How does a small helical protein grip a surface where greasy side chains lie among charged ones? The site on this ASCH domain-containing protein from Comamonadaceae spreads aromatic rings, prolines, acids and bases across helices, loops and a stretch of strand. A binder has to cover nonpolar atoms without stranding polar groups away from water.

Target sequence: MKALSVRQPWAWLIVNGYKPVENRTWETLYRGPVLMHASKTMTAADFEACQIFLASDPLTRHLVDVLPQPLYLPRGGIVGRADVVACQRAHESPFFVGPFGHVLANARPLPFTPLTGRLGYFNASGVWS

Starting minibinder, 72 residues: MKEQLKRIISKEKAEKRIKRIFKEMPDLTEEEKKDFGGAALKVFEDSDGKFTDLEFFKARKDFFEKLDKKRQ

In silico complex, binder last:
Amino acid sequence: MKALSVRQPWAWLIVNGYKPVENRTWETLYRGPVLMHASKTMTAADFEACQIFLASDPLTRHLVDVLPQPLYLPRGGIVGRADVVACQRAHESPFFVGPFGHVLANARPLPFTPLTGRLGYFNASGVWS
Amino acid sequence: MKEQLKRIISKEKAEKRIKRIFKEMPDLTEEEKKDFGGAALKVFEDSDGKFTDLEFFKARKDFFEKLDKKRQ
């Protein structure tokens, strides 16, 4: 199964169904199931940038209070799954920044499984989930 | 993504984002809409048209903080 690495807290927002689109500078033709991998790195600035983003929009500002504190955000492994259903240059979600939106559906959390991340969609075959 | 939030935003993209907020908040007064638009333009002009997505979202957050205080 393919996996995609996303920084926290954005990965948490994806697997819990709040963020239906992942922003990338590159297009993908991949469609199908994807394991959501939480990147090892999350700085205090990364967390604050997400708080600023959420607080800046009437559709997302309530999520600031829902977002877990950094200590409770798993990093460096699989945290959930979704389905890649499209890749678009526009999306209605407030989470779309562009230039490409990798559109996700059926997001759900999974038990954490440690894994070294890789660039792009990478093969996570043999990972115990 | 962090890298996407550091990308330079175009004036056209900023204007579209402002218009979406006006659509989502029909209770904004014309004065409040003008204040929102003026603040966003000032940030854009002060950056010589080269401000980031994060700077835009920060300016928008600051607007909502001021609005909440005014409406308390």
């Amino acid at each position: 199964m393919k996996a995609l690495s996303v920084r926290q807290p954005w990965a948490w927002l994806i697997v819990n169904g709040y963020k239906p689109v992942e922003n990338r500078t590159w297009e993908t033709l991949y469609r199908g199931p994807v394991l959501m991998h939480a990147s090892k790195t999350m700085t205090a600035a990364d967390f604050e940038a997400c708080q600023i983003f959420l607080a800046s929009d009437p559709l997302t500002r309530h999520l600031v209070d829902v977002l877990p504190q950094p200590l409770y955000l798993p990093r460096g492994g699989i945290v959930g799954r979704a389905d890649v259903v499209a890749c678009q240059r526009a999306h209605e979600s407030p989470f779309f920044v562009g230039p490409f939106g990798h559109v996700l559906a059926n997001a759900r959390p999974l038990p954490f499984t440690p894994l070294t991340g890789r660039l792009g969609y990478f093969n996570a075959s043999g990972v115990w989930s | 993504m962090k890298e996407q939030l550091k990308r330079i935003i175009s004036k056209e993209k900023a204007e579209k984002r402002i218009k979406r907020i006006f659509k989502e908040m029909p209770d904004l007064t014309e004065e409040e809409k003008k204040d929102f638009g003026g603040a966003a333009l000032k940030v854009f002009e002060d950056s010589d048209g080269k401000f980031t997505d994060l700077e835009f979202f920060k300016a928008r957050k600051d607007f909502f903080e001021k609005l909440d205080k005014k409406r308390q």

Every structure and outcome here is computed, and none is measured. Each mutant carries one replacement in the binder and is compared with the reference, the best design so far, initially the starting sequence.

## Arg60→Val

Is the Arg60→Val mutant predicted to be the better binder?

Result: No, it is predicted to be far worse. In the reference, Arg60 on helix 4 rests against target Ser56, hydrogen-bonds to its side chain and backbone, and forms a salt bridge with target Asp57. Valine cannot supply these polar links, which may be why the mutant has no reliably modelled placement.

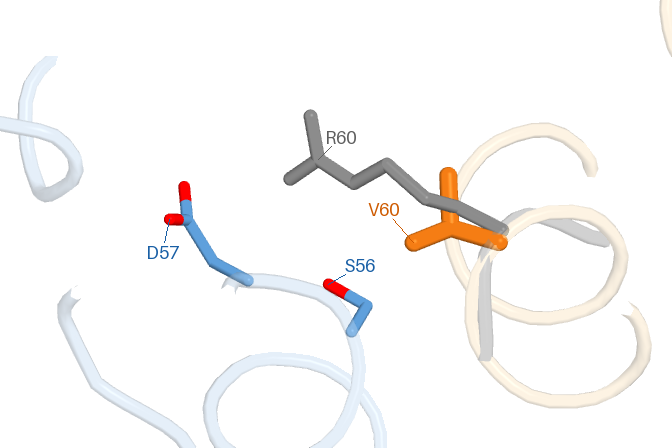
Arg60→Val laid onto the reference pose, with the old side chain gray, the new one orange, and target Ser56 and Asp57 blue. Throughout, dashed lines are the polar contacts of just the one model drawn; some don't hold up in repeat predictions, and the text doesn't count them.

## Arg20→Asn

Would Arg20→Asn make predicted binding worse or better?

Result: Worse. Arg20, on helix 2, also pairs with target Asp57. Asparagine is shorter and uncharged, so it probably cannot stand in, although the mutant's position is too uncertain to show its contacts.

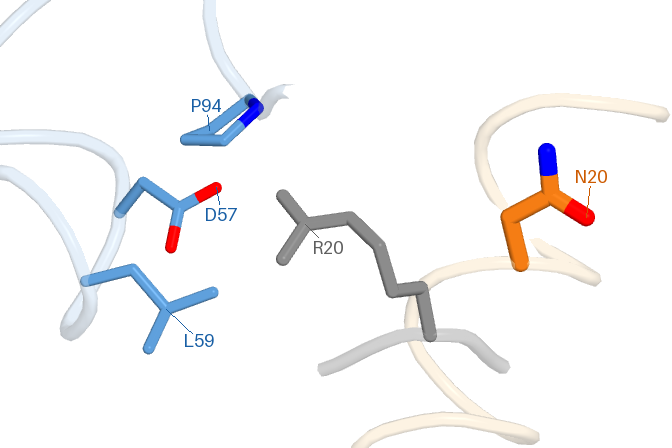
Arg20→Asn with target Asp57, Leu59 and Pro94.

## Phe57→Met

Is Phe57→Met expected to be deleterious to binding?

Result: Yes, severely. The binder's Phe57, on helix 4, lies against target Phe53 and Val97. With methionine, no dependable complex emerges. Both side chains are hydrophobic, which suggests that the ring's broad, rigid shape matters too.

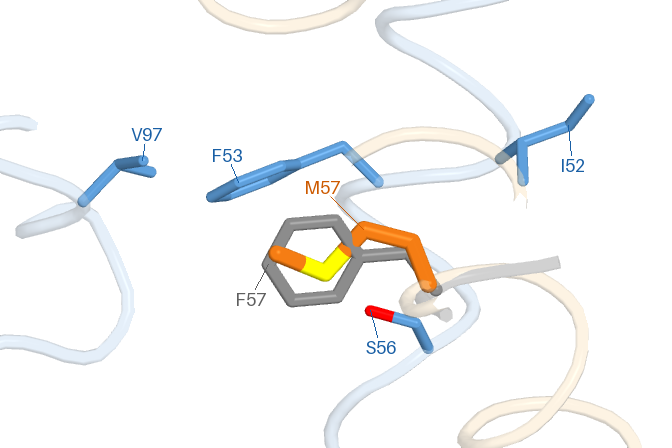
Phe57→Met with target Ile52, Phe53, Ser56 and Val97.

## Lys2→Ser

Does Lys2→Ser give the better predicted binder?

Result: Yes, and it becomes the reference. Lys2, on helix 1, forms a salt bridge with target Asp46 but also sits near the positive charge of target Arg7. Serine only grazes target Trp10 and Asp46, while the binder's own Arg7 gains contact with target Thr25. Relief from repulsion plausibly outweighs the lost bridge.

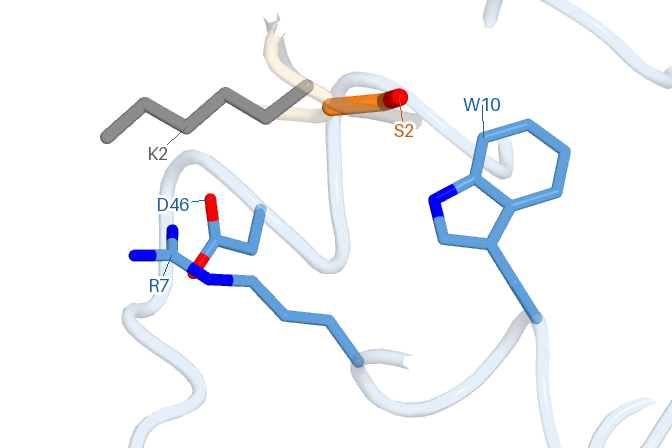
Lys2→Ser with target Arg7, Trp10 and Asp46.

## Arg20→Leu

Would Arg20→Leu weaken or strengthen modelled binding?

Result: It weakens it. Leucine gives up the bridge to target Asp57 and finds no lasting partner. Binder Lys13, Ile21 and Glu24 also lose their holds on target Val97, Pro58 and Leu59, respectively. With polar and nonpolar replacements both faring worse, arginine's charge and reach seem to anchor helix 2.

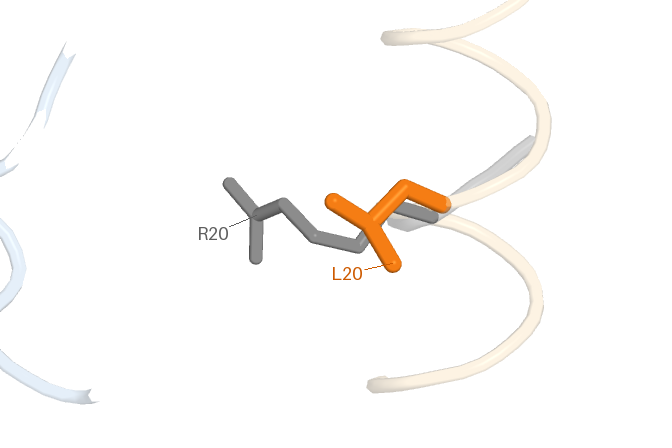
Arg20→Leu, with the old binder laid onto the new pose and no target residue near enough to draw.

## Asp53→His

Is Asp53→His predicted to harm binding?

Result: No, it is strongly advantageous and joins Ser2 in the reference. Both side chains at this helix 4 position touch target Val97, so the contact changes lie elsewhere. Binder Met1 settles against target Phe53, Phe95 and Val97, while binder Leu5 leaves target Phe53 and binder Arg60 loses its hydrogen bonds to target Ser56. Removing a negative charge beside a nonpolar patch may allow a better overall fit.

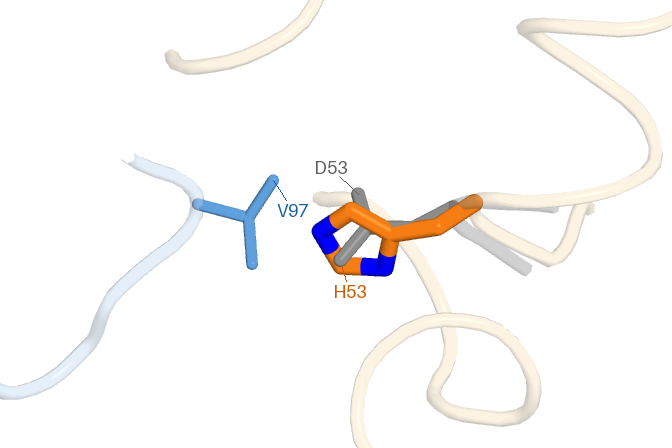
Asp53→His with target Val97.

## Phe64→Glu

Is the Phe64→Glu mutant expected to bind better?

Result: No, far worse. Phe64, on helix 4, covers target Ser56, Pro58 and Arg61. Glutamate could in principle pair with that arginine, yet the mutant cannot be placed with confidence. Losing the ring's nonpolar face is the likely cost.

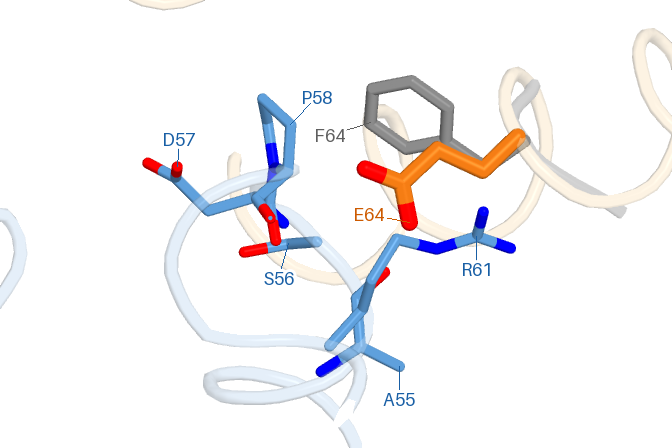
Phe64→Glu laid onto the reference pose, with target Ala55, Ser56, Asp57, Pro58 and Arg61.

## Leu5→Tyr

Would Leu5→Tyr leave computed binding worse or better?

Result: Worse. Leu5, on helix 1, nestles against target Trp10 and Ala49. Tyrosine keeps the alanine contact and hydrogen-bonds to target Asp46, but loses the tryptophan. Binder Ser2 switches its hydrogen bond from target Trp10 to target Arg7, and binder Met1 leaves target Phe95. The larger side chain appears to unsettle its neighbours.

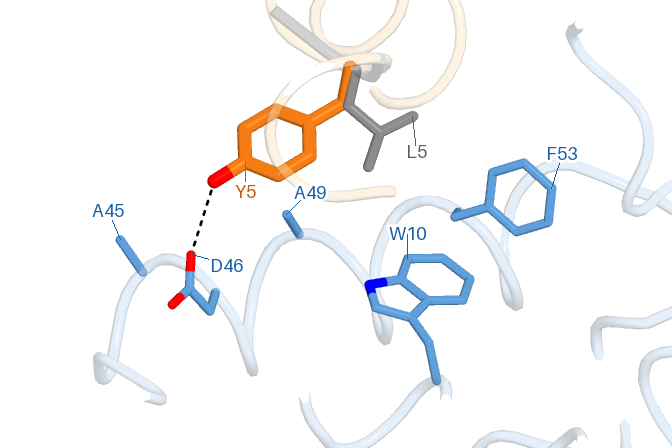
Leu5→Tyr with target Trp10, Ala45, Asp46, Ala49 and Phe53.

## Arg60→Val in the current reference

With Ser2 and His53 in the binder, is Arg60→Val deleterious to predicted binding?

Result: No, it is about neutral, and the reference stands. By now Arg60 merely leans on target Ser56, which valine does too. The polar links it makes in the starting design are already gone, probably explaining why the same replacement costs so much there and so little here.

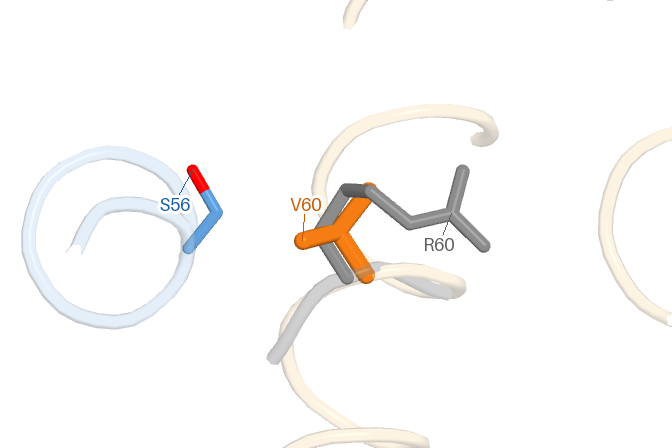
Arg60→Val with target Ser56.

## Asp68→Lys

Is Asp68→Lys predicted to improve binding?

Result: No, it is comparable and is not kept. Reversing this charge near the end of helix 4 breaks a salt bridge with target Arg61, and lysine finds no steady partner. Binder Phe64 also loses touch with that arginine, and binder Leu5 with target Ala49. The bridge seems to contribute little, as is common when water competes for the charges.

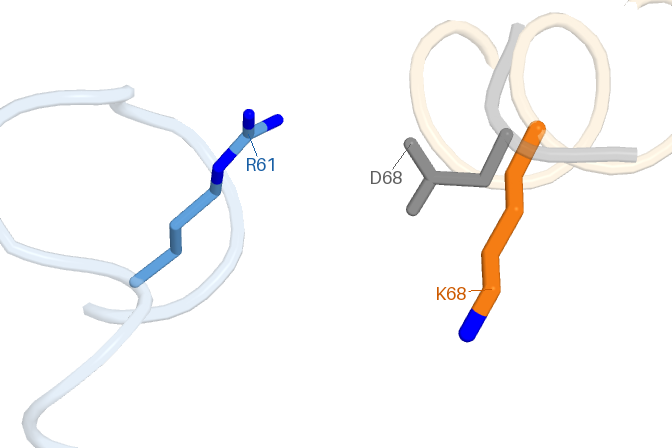
Asp68→Lys with target Arg61.

## Phe64→Tyr

Would Phe64→Tyr make a worse or a better predicted binder?

Result: A worse one. Tyrosine meets the same target residues as phenylalanine, Ser56, Pro58 and Arg61, so the contacts do not explain the drop. One possibility is that its hydroxyl sheds water without gaining a hydrogen bond.

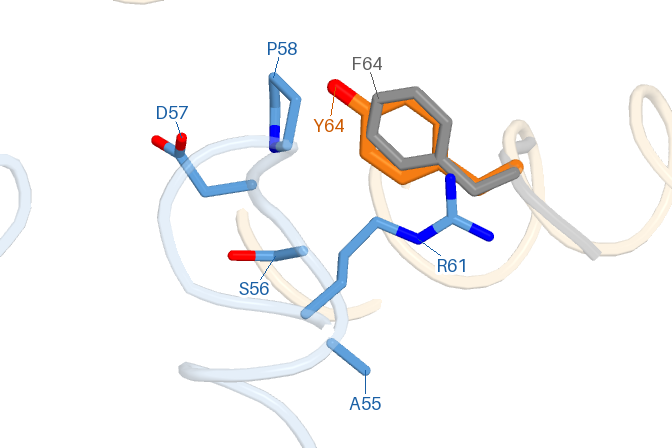
Phe64→Tyr with target Ala55, Ser56, Asp57, Pro58 and Arg61.

## Leu54→Trp

Does Leu54→Trp damage modelled binding?

Result: Yes, greatly. Both side chains reach from helix 4 to target Ala49 and Ile52, but contacts shift elsewhere. Binder Met1, Ser2 and Gln4 lose target Phe95, Trp10 and Val97, respectively, and gains such as binder Leu5 on target Phe53 do not compensate. The bulky indole may lever the binder's N-terminus out of place.

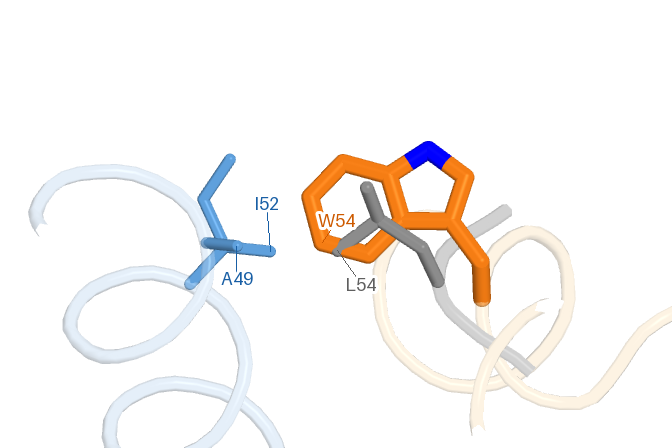
Leu54→Trp with target Ala49 and Ile52.

## Phe51→Pro

Is the Phe51→Pro mutant computed to be the better binder?

Result: Yes, and it becomes the reference. Neither residue makes sustained contact with the target, so the interface offers no explanation. The position lies in the loop before helix 4, where proline's restricted backbone might help hold the binder in a suitable shape.

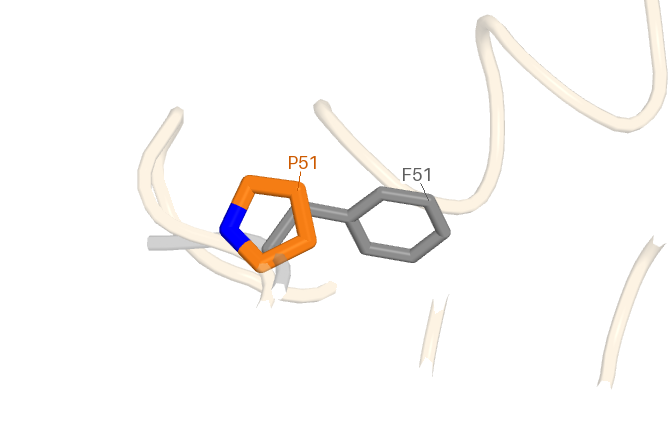
Phe51→Pro, with no target residue near enough to draw.

## Phe36→Leu

Would Phe36→Leu lower or raise predicted affinity?

Result: Neither, so phenylalanine stays. This helix 3 position has no regular target contact with either side chain. Elsewhere, binder Arg17 trades a salt bridge with target Asp57 for a hydrogen bond to the backbone of target Phe96, among other shifts that appear to balance out.

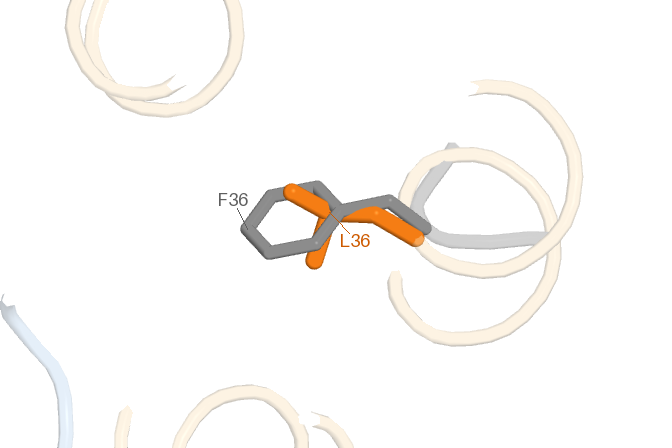
Phe36→Leu, with no target residue close enough to show.

## Phe64→Ile

Is Phe64→Ile expected to be deleterious to binding?

Result: Yes. Isoleucine only skims the target stretch from Ser56 to Pro58, along with target Arg61, where phenylalanine sits snugly. Taken with the glutamate and tyrosine mutants, this suggests a preference for a flat ring with no polar tip.

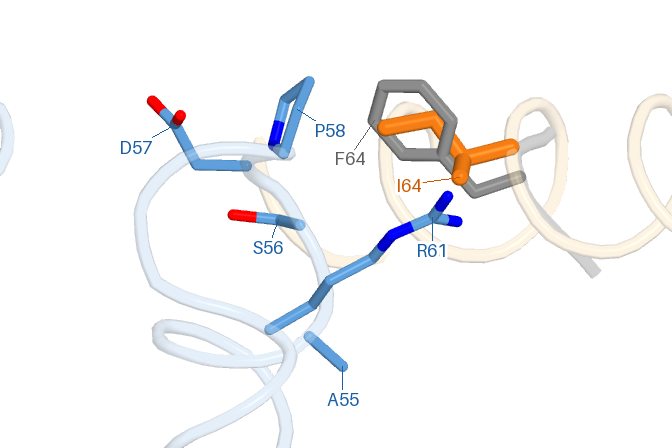
Phe64→Ile with target Ala55, Ser56, Asp57, Pro58 and Arg61.

## Met1→Leu

Is the Met1→Leu mutant predicted to bind better than the reference?

Result: No, worse. At the binder's N-terminus, Met1 lies among target Trp10, Phe53, Phe95 and Val97. Leucine loses target Phe95 and picks up target Asn23, which binder Gln4 no longer touches. A flexible, unbranched chain may thread this aromatic cluster more easily.

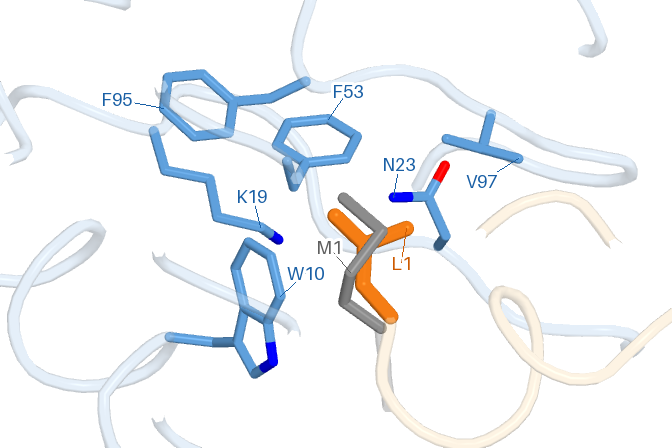
Met1→Leu with target Trp10, Asn23, Phe53, Phe95 and Val97.

## Met1→Glu

Would Met1→Glu make modelled binding worse or better?

Result: Worse, so methionine stays. Glutamate keeps contact with target Trp10, forms a salt bridge with target Lys19 and hydrogen-bonds to target Asn23. However, it approaches the like charge of target Glu22 and abandons target Phe53, Phe95 and Val97. The new polar links apparently cannot repay the lost hydrophobic fit.

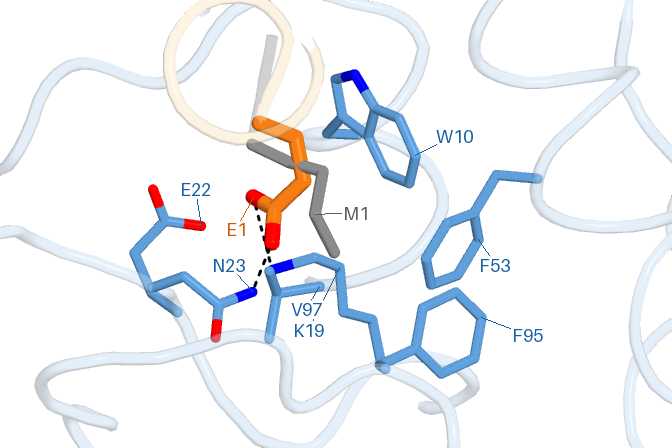
Met1→Glu with target Trp10, Lys19, Glu22, Asn23, Phe53, Phe95 and Val97.

## What the target asks of a binder

The best design overall carries Lys2→Ser + Phe51→Pro + Asp53→His and is predicted to bind far better than the start, with a confidently modelled interface.

Final sequence: MSEQLKRIISKEKAEKRIKRIFKEMPDLTEEEKKDFGGAALKVFEDSDGKPTHLEFFKARKDFFEKLDKKRQ

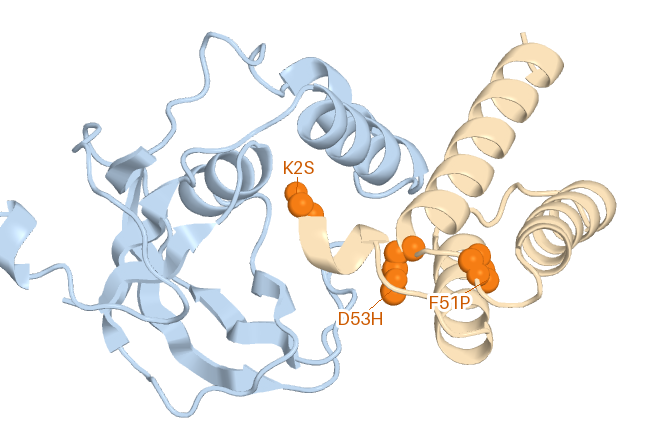
The whole final complex, with the target pale blue, the binder pale orange, and side chains that differ from the start as orange spheres.

The predictions favor nonpolar side chains of well-matched shape at the heart of the interface. Binder position 1 suits a flexible methionine in the target's aromatic cluster, and position 5 a leucine beside target Trp10. Along helix 4, the preference is for leucine at 54 against target Ala49 and Ile52, phenylalanine at 57 against target Phe53 and Val97, and phenylalanine at 64 over target Pro58.

Around these, the predictions favor binder Arg20 paired with target Asp57, a small neutral serine at position 2, histidine over aspartate at 53, and proline in the loop at 51. Binder positions 36 and 68 tolerate the replacements tried, as does 60 once Ser2 and His53 are present. They argue against a positive charge at position 2 near target Arg7, acids at 1, 53 or 64, extra bulk at 5 or 54, and giving up either Arg20 or the plain aromatic rings at 57 and 64.